# Designing a minibinder for a MarR family regulator

The target is a MarR family transcriptional regulator from Alphaproteobacteria.

Target sequence: MAKDAPDAAAGAGADEPALRLPDYLPYRLSVASNQVSRLIARAYQDRFGLSIWEWRVIAVLGAGEALTAQAICEATAMDKVSVSRAIRSLDDRGLVARTPQEADRRASDVSLTDAGRAVYAEIAPLALVYEQALLEGFSETEREMLDGLLTRLEERAASLASEGGPSDDPSGLSRRPPGSATAR

Starting minibinder sequence: DEDKAIKALDRIIDKAEEKGIDLLDVEFHMLFANQLFPIYSAKEILKIVYKHFFGKDDEYEEFEAIFDE

Computed backbone of the complex, before any changes:
Amino acid sequence: MAKDAPDAAAGAGADEPALRLPDYLPYRLSVASNQVSRLIARAYQDRFGLSIWEWRVIAVLGAGEALTAQAICEATAMDKVSVSRAIRSLDDRGLVARTPQEADRRASDVSLTDAGRAVYAEIAPLALVYEQALLEGFSETEREMLDGLLTRLEERAASLASEGGPSDDPSGLSRRPPGSATAR
Amino acid sequence: DEDKAIKALDRIIDKAEEKGIDLLDVEFHMLFANQLFPIYSAKEILKIVYKHFFGKDDEYEEFEAIFDE
């Protein structure tokens, strides 16, 4: 499985930095995320016939805002192909709807339908039960620290990604644009 | 193009189901490949995922042809 990023042996030398995967934070985050997600996904996949891709889209939209496909990619850290496929599948099932943006766009907002909201309402409590089980044994302070550190990491990554680009907003960490183009 | 990439992913999923491969593994492998190779095109990622599960088997050329237009 991990053949794409050789176990740093390819770069290990006295004169060269080496990626030591067990110590490399992005790798560790990826592994932890997949283990957590794998635990949860089988519960809703069997019960509701949803892929992890579809669930992630529903979960992000469940926060109550319509989002473009690009914003969904950013919010879920999913690639465009997987997001587009999931939106299409959910649309075909009547769980999401596309609404063209008023600025006469090629872009559309994606939102949960009433049926999609109902599915979200059934799955979200289960997802929270799994989260609670995963965090059993963590103190309240440890849970708060974990949340804060993840937030800081995300914000820092977004800031660094925007530093050399033509972006108008160097923070890059902002939520969805409020009503799309605030720079009007 | 996006439609071709979705069709290719559908092909991978259909084939995985035929072979009794857990679709959750396909889903996570897509996620891993995109995380490890963020500058690769969707076509390149999908070829990597196909080869991971099936190798360059008898159907690989037909799979690649999805991207040829």

All structures and binding effects here are computed, and only experiments could confirm them.

1. Think of leucine 24 to valine, in the binder's second helix, as a neutral substitution for predicted binding. The starting design has no reliable placement on the target, so there are no earlier contacts to compare. In the variant, the shorter Val24 rests against the target's Arg38, but that contact brings no overall advantage. The starting design remains the reference, the best design so far and the one on which the next is built.

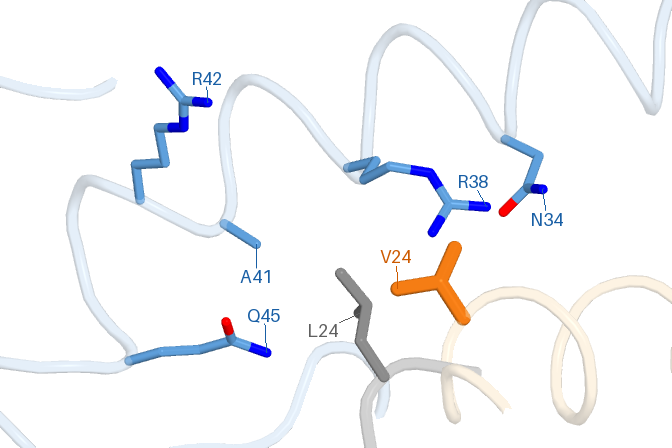
Leucine 24 to valine, with the old side chain in gray, the new one in orange, and target residues including Arg38, Ala41 and Gln45 in blue. Throughout, dashed lines are the polar contacts of just the one model drawn; the text goes by what most predictions agree on, which may be fewer bonds.

2. Change phenylalanine 37 to leucine, in a binder loop, and the design is predicted to bind much like the reference. The substitution trades an aromatic ring for a smaller side chain that is still hydrophobic. Neither version settles convincingly on the target, so contacts offer no explanation, and Phe37 stays.

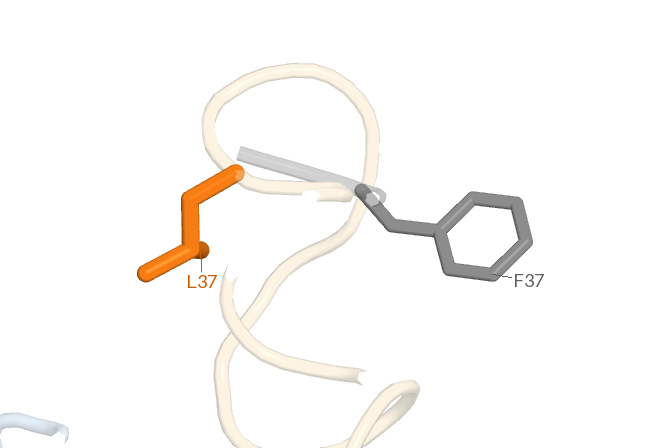
Phenylalanine 37 to leucine, with the two binders superimposed and no target residue near enough to draw.

3. Our model suggests that phenylalanine 28 to leucine, in the second helix, enhances recognition of the target. The binder now takes up a well-defined position. Its Leu28 lies against the target's Asn34 and Arg38, and its backbone forms a hydrogen bond with that same asparagine. A plausible reading is that leucine fits beside these polar side chains more easily than a broad, rigid ring does, while still covering their carbon atoms. This design becomes the reference.

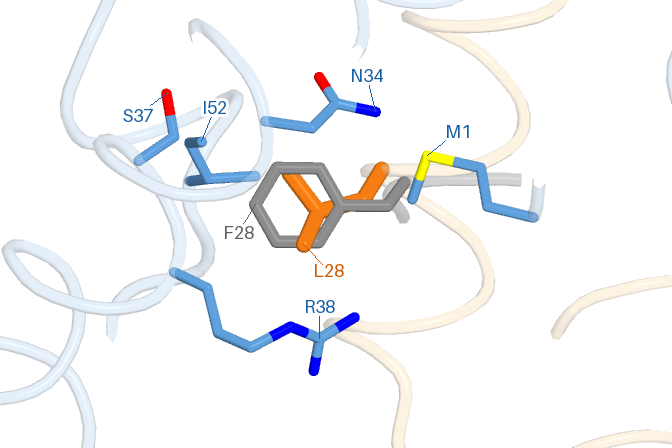
Phenylalanine 28 to leucine, near target residues including Asn34, Ser37, Arg38 and Ile52.

4. The pairing of glutamate 2 to arginine with glutamate 27 to arginine is worth a look, because it is predicted to impair binding severely. In the reference, Glu2 on the binder's first helix forms a salt bridge with the target's Lys80 and a hydrogen bond with its Ser84. Glu27, on the second helix, nestles against the target's Ser51, Ile52 and Trp53, hydrogen bonding to the serine and to the isoleucine's backbone. With both charges reversed, the binder has no dependable placement. Arginine could repel Lys80 and is a poor stand-in for a hydrogen bond acceptor, but this design cannot separate the two effects. Neither substitution is kept.

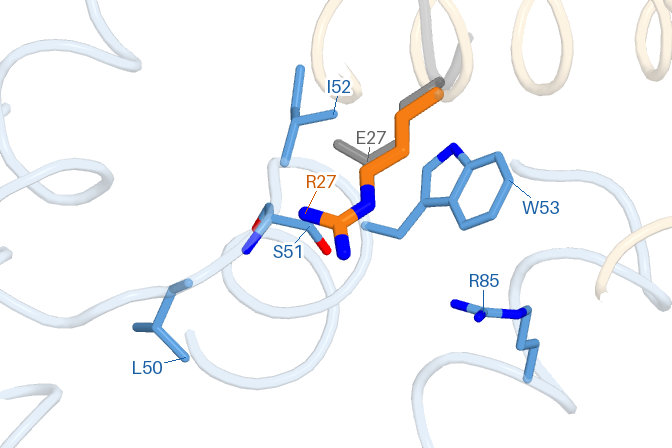
Glutamate 27 to arginine, overlaid on the reference pose near target residues including Ser51, Ile52 and Trp53.

5. It seems from the prediction that the glutamate 27 to isoleucine variant binds far less strongly than the reference. Isoleucine offers hydrophobic surface, which might look suitable beside the target's Ile52 and Trp53, but its side chain cannot accept hydrogen bonds as glutamate does. The binder loses its defined position, suggesting that those polar bonds help locate it. Glu27 stays.

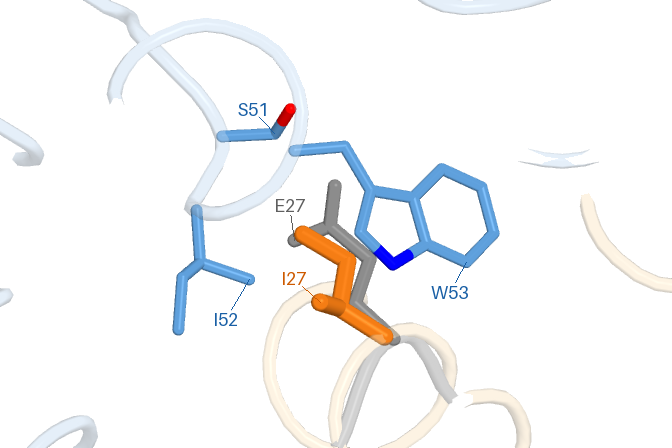
Glutamate 27 to isoleucine, overlaid on the reference pose beside the target's Ser51, Ile52 and Trp53.

6. Think of leucine 24 to glutamate as a major downgrade to predicted binding. In the reference, the binder's Leu24 sits against the target's Ala41 and Ile52, a small nonpolar patch. With glutamate there, no reliable complex emerges. The likely cost is pulling a charged group out of water onto a greasy surface. That would also fit the neutral result for valine, although valine was tried before the binder had a settled position. Leu24 is retained.

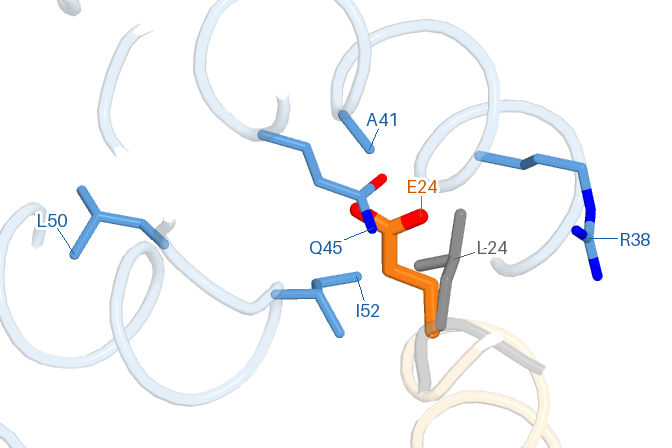
Leucine 24 to glutamate, overlaid on the reference pose near target residues including Arg38, Ala41 and Ile52.

7. Change leucine 28 to histidine and isoleucine 48 to arginine, and the design ends up a weaker binder in the model. His28 still touches the target's Asn34 but lacks leucine's backbone hydrogen bond and its contact with the target's Arg38. On the binder's third helix, Ile48 only grazes the target's Asp4, and Arg48 finds no lasting partner. The whole binder shifts, gaining first-helix contacts with the target's Ser84 and Arg88 while its Leu24 leaves the target's Ala41. Position 28 is more central to the interface, but either substitution could contribute, and both are dropped.

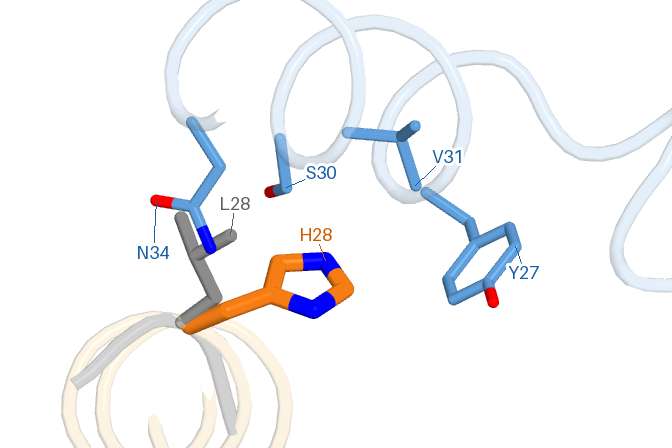
Leucine 28 to histidine, with the reference overlaid on the variant's pose near the target's Tyr27, Ser30, Val31 and Asn34.

8. Our model suggests that glutamate 27 to valine hinders recognition of the target. The well-defined arrangement around the target's Ser51, Ile52 and Trp53 gives way to an uncertain placement. Like isoleucine, valine branches close to the backbone, which is less favorable in a helix, and its side chain makes no hydrogen bonds. The setback is smaller than with isoleucine, for reasons the contacts do not reveal. The reference is unchanged.

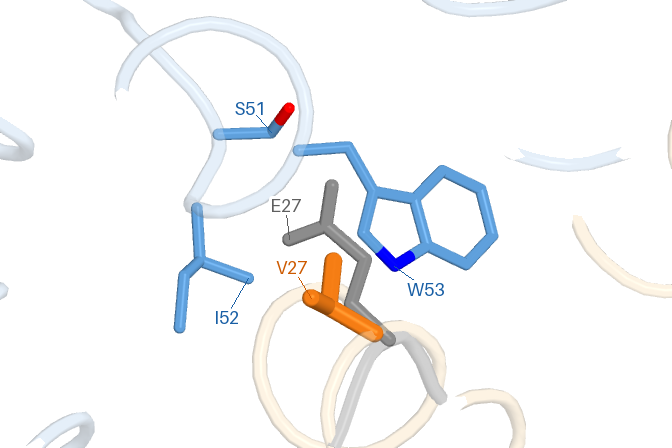
Glutamate 27 to valine, overlaid on the reference pose beside the target's Ser51, Ile52 and Trp53.

9. Leucine 31 to proline deserves a look, because it impairs modelled binding. The binder's Leu31 extends from the second helix to meet the target's Trp53 and Arg56, whereas the proline variant cannot be placed with confidence. Proline has less reach and lacks the backbone hydrogen that helps hold a helix together. It probably both removes useful packing and distorts the helix carrying much of the interface, and it is not kept.

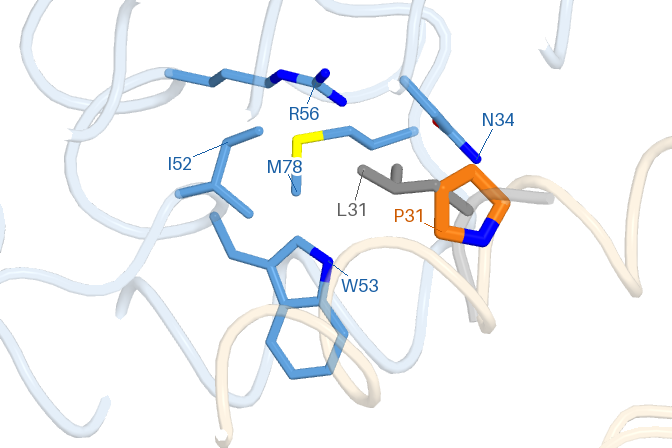
Leucine 31 to proline, near target residues including Trp53, Arg56 and Met78.

10. Think of leucine 36 to methionine, at the end of the second helix, as an upgrade to predicted binding. Both side chains lean on the target's Tyr27, but methionine is longer and more flexible, and its sulfur often pairs well with aromatic rings. Elsewhere, the binder's Asp3 gains a salt bridge to the target's Arg88, while its Leu24 and Leu28 pick up the target's Arg38 and Ile52, respectively. Some packing is lost, including that of binder His29 on target Asp4. The benefit may therefore come from small adjustments across the interface. This design, carrying Leu28 and Met36, is the new reference.

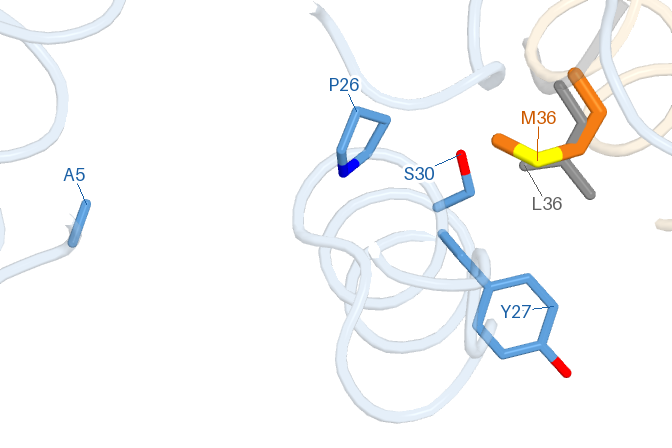
Leucine 36 to methionine, near target residues including Pro26, Tyr27 and Ser30.

11. Change leucine 28 to lysine and tyrosine 40 to aspartate, and the expected result is a much weaker binder. Lys28 gives up leucine's contacts with the target's Asn34, Arg38 and Ile52, instead meeting its Ser30 and hydrogen bonding to its Tyr27. Binder position 40, in a loop, has no consistent contact in either form. The binder moves, separating its Glu2 from a salt bridge with target Lys80 and its Leu9 from target Trp53. A charge at position 28 is a plausible cause, though Asp40 could also affect the binder's fold. Both substitutions are discarded.

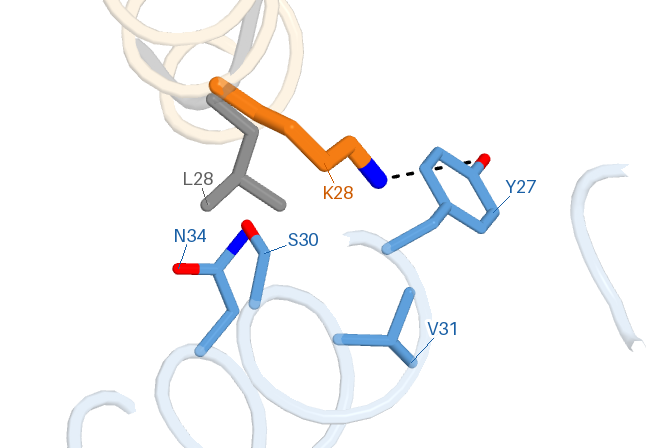
Leucine 28 to lysine, with the reference overlaid on the variant's pose near the target's Tyr27, Ser30, Val31 and Asn34.

12. It seems that the isoleucine 6 to glutamine variant binds less strongly than the reference, as modelled. Ile6, on the binder's first helix, lies against the target's Arg88. Glutamine instead hydrogen bonds to that arginine and to the backbone of the target's Val81, while the binder's Asp3 loses its salt bridge to Arg88. New hydrogen bonds often just replace bonds to water, so these may not repay the lost packing and charge pairing. Ile6 stays.

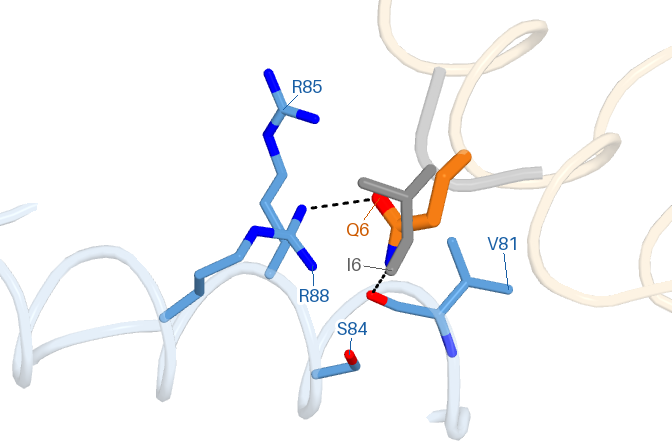
Isoleucine 6 to glutamine, beside the target's Val81, Ser84, Arg85 and Arg88.

13. Our model suggests that glutamate 27 to aspartate greatly hinders recognition of the target. The charge is the same, but the side chain is one carbon shorter. Asp27 leaves the target's Ser51 and Ile52, instead forming a hydrogen bond with its Trp53 and a salt bridge with its Arg56. The binder shifts, and its Glu2 loses its bonds to the target's Lys80 and Ser84. Together with the other substitutions at position 27, this implies that the site needs both glutamate's acidic group and its reach. The reference stands.

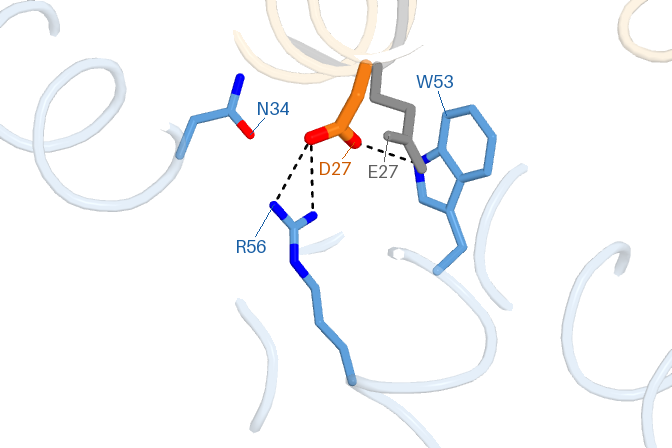
Glutamate 27 to aspartate, with the reference overlaid on the variant's pose near the target's Asn34, Trp53 and Arg56.

14. Aspartate 58 to glutamate is worth a look, because it leaves computed binding about where it was. Neither residue makes a lasting target contact from this binder loop. The one-carbon difference that matters so much at position 27 appears unimportant where there is no partner to reach. The reference keeps Asp58.

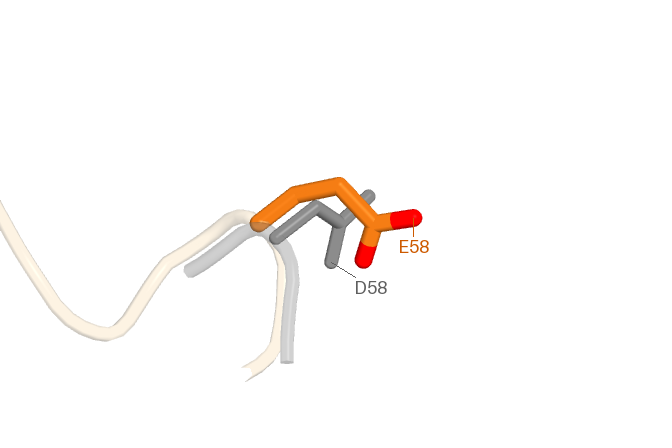
Aspartate 58 to glutamate, with no target residue close enough to show.

15. It seems that the variant combining glutamine 35 to asparagine with histidine 52 to lysine binds more strongly than the reference in the prediction. On the second helix, Gln35 hydrogen bonds to the target's Ser30, which the shorter Asn35 only brushes. Binder position 52, on the third helix, has no regular target contact before or after. These local changes do not explain the gain. Farther away, the binder's Glu2 gains packing against the target's Lys80, and its Ile6 against Ser84 and Arg85. Meanwhile, binder Glu27 loses its hydrogen bond to target Ser51, and binder Leu31 leaves target Arg56. A better seated first helix may outweigh those losses, but neither substitution can be credited alone. Both join the new reference.

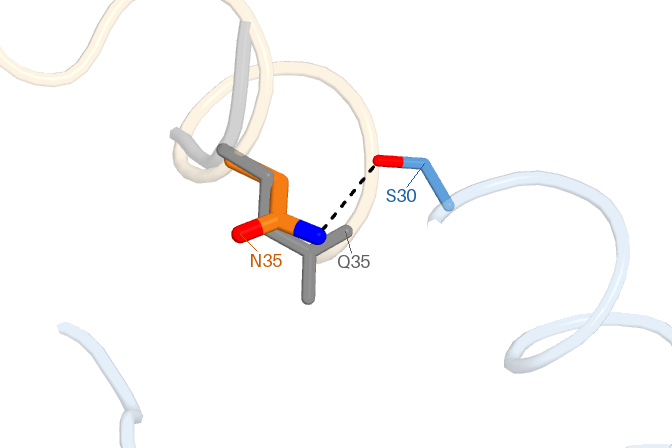
Glutamine 35 to asparagine, beside the target's Ser30.

16. Think of histidine 29 to phenylalanine, in the second helix, as a downgrade to expected binding. Neither ring holds a steady contact with the target. The binder's Glu27 regains its hydrogen bond to the target's Ser51, while its Ile6 loses contact with the target's Arg85. The larger, nonpolar ring may alter how the binder's helices sit together, but the contacts give no direct explanation. His29 is retained.

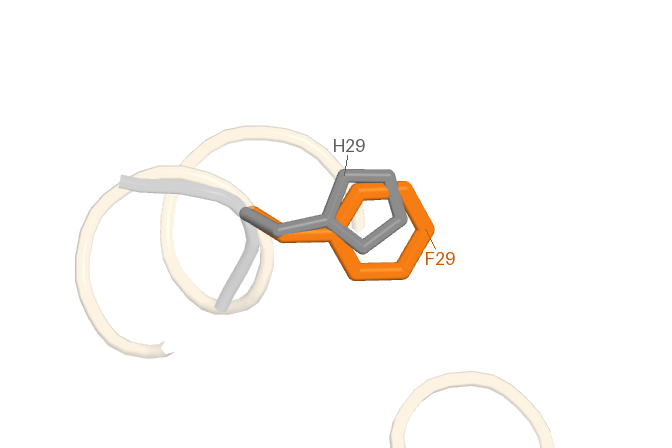
Histidine 29 to phenylalanine, with no target residue near enough to draw.

17. Change isoleucine 13 to tyrosine, in the first helix, and the design is predicted to be a far weaker binder. Ile13 rests on the target's Trp53. Tyrosine keeps that contact and also reaches the target's Arg85, so the contacts alone do not account for the drop. One possibility is that the bulky ring crowds a space that isoleucine fills comfortably. The substitution is not carried forward.

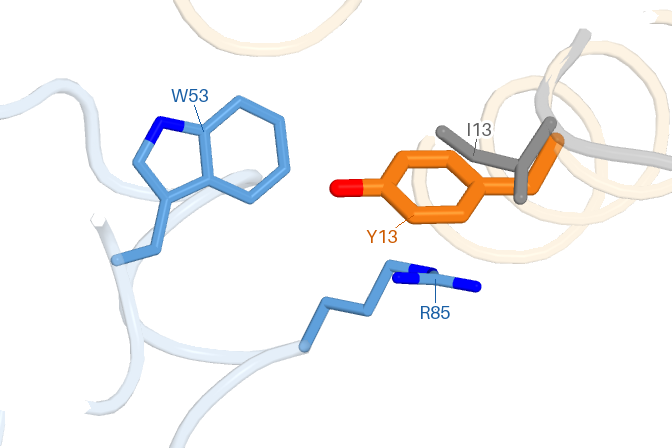
Isoleucine 13 to tyrosine, beside the target's Trp53 and Arg85.

18. Our model suggests that histidine 29 to phenylalanine together with asparagine 34 to serine sharply hinders recognition of the target. Position 29 again has no stable target contact. The binder's Asn34, on the second helix, lies against the target's Asp79 and hydrogen bonds to it, whereas the shorter serine scarcely reaches it. Because Phe29 alone causes a smaller setback, losing this asparagine probably adds to the damage, at least alongside Phe29. Neither substitution is kept.

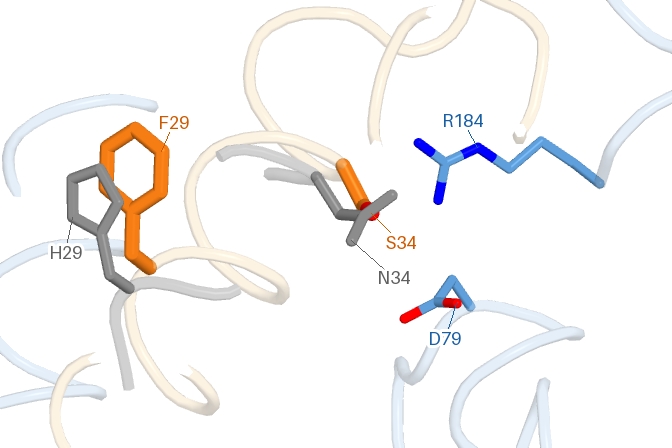
Asparagine 34 to serine and histidine 29 to phenylalanine, shown with the target's Asp79 and Arg184.

The best design overall is design 15, which carries phenylalanine 28 to leucine, glutamine 35 to asparagine, leucine 36 to methionine and histidine 52 to lysine. It is predicted to bind far better than the starting design, and its interface is modelled with confidence.

Final sequence: DEDKAIKALDRIIDKAEEKGIDLLDVELHMLFANNMFPIYSAKEILKIVYKKFFGKDDEYEEFEAIFDE

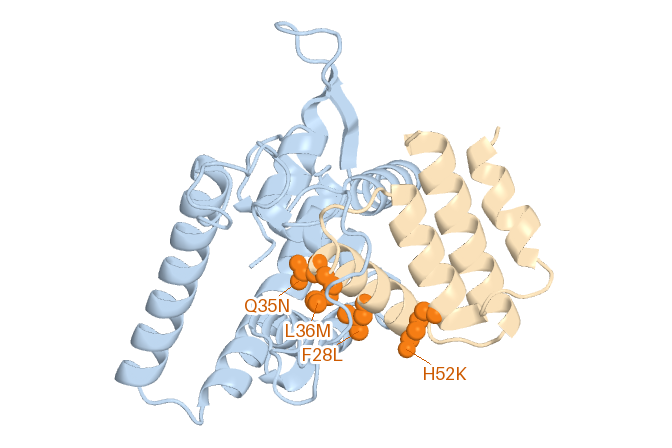
The final complex, with the target in pale blue, the binder in pale orange and the side chains that differ from the start as orange spheres.

For this target, the predictions favor a hydrophobic face spread across two binder helices. Leu9, Ile13, Met30 and Leu31 gather around the target's Trp53, while Leu24 and Leu28 cover its Ile52 and Arg38. Phe32 and Met36 extend that face to the target's Tyr27. Fit appears to matter more than bulk: leucine is preferred to phenylalanine at binder position 28, isoleucine to tyrosine at 13, and methionine to leucine at 36.

They also favor precisely placed polar groups around this face. The clearest is glutamate at binder position 27, long enough to hydrogen bond to the backbone of the target's Ile52. Asparagine at binder position 34 suits the target's Asp79. Acidic binder residues meet the target's positive charges, with Glu2 facing Lys80, Asp10 facing Arg85 and Arg88, and Asp25 facing Arg38, although none of these was varied on its own.

The predictions argue against shortening Glu27 or making it nonpolar, putting an acid at binder position 24 or glutamine at 6, placing proline within the second helix, and introducing large aromatic side chains at 13, 28 or 29. Polar replacements for Leu28 also look risky, though they were tried only in pairs. Across these designs, preserving the hydrophobic fit and the reach of Glu27 appears to matter more than gaining an extra hydrogen bond or salt bridge.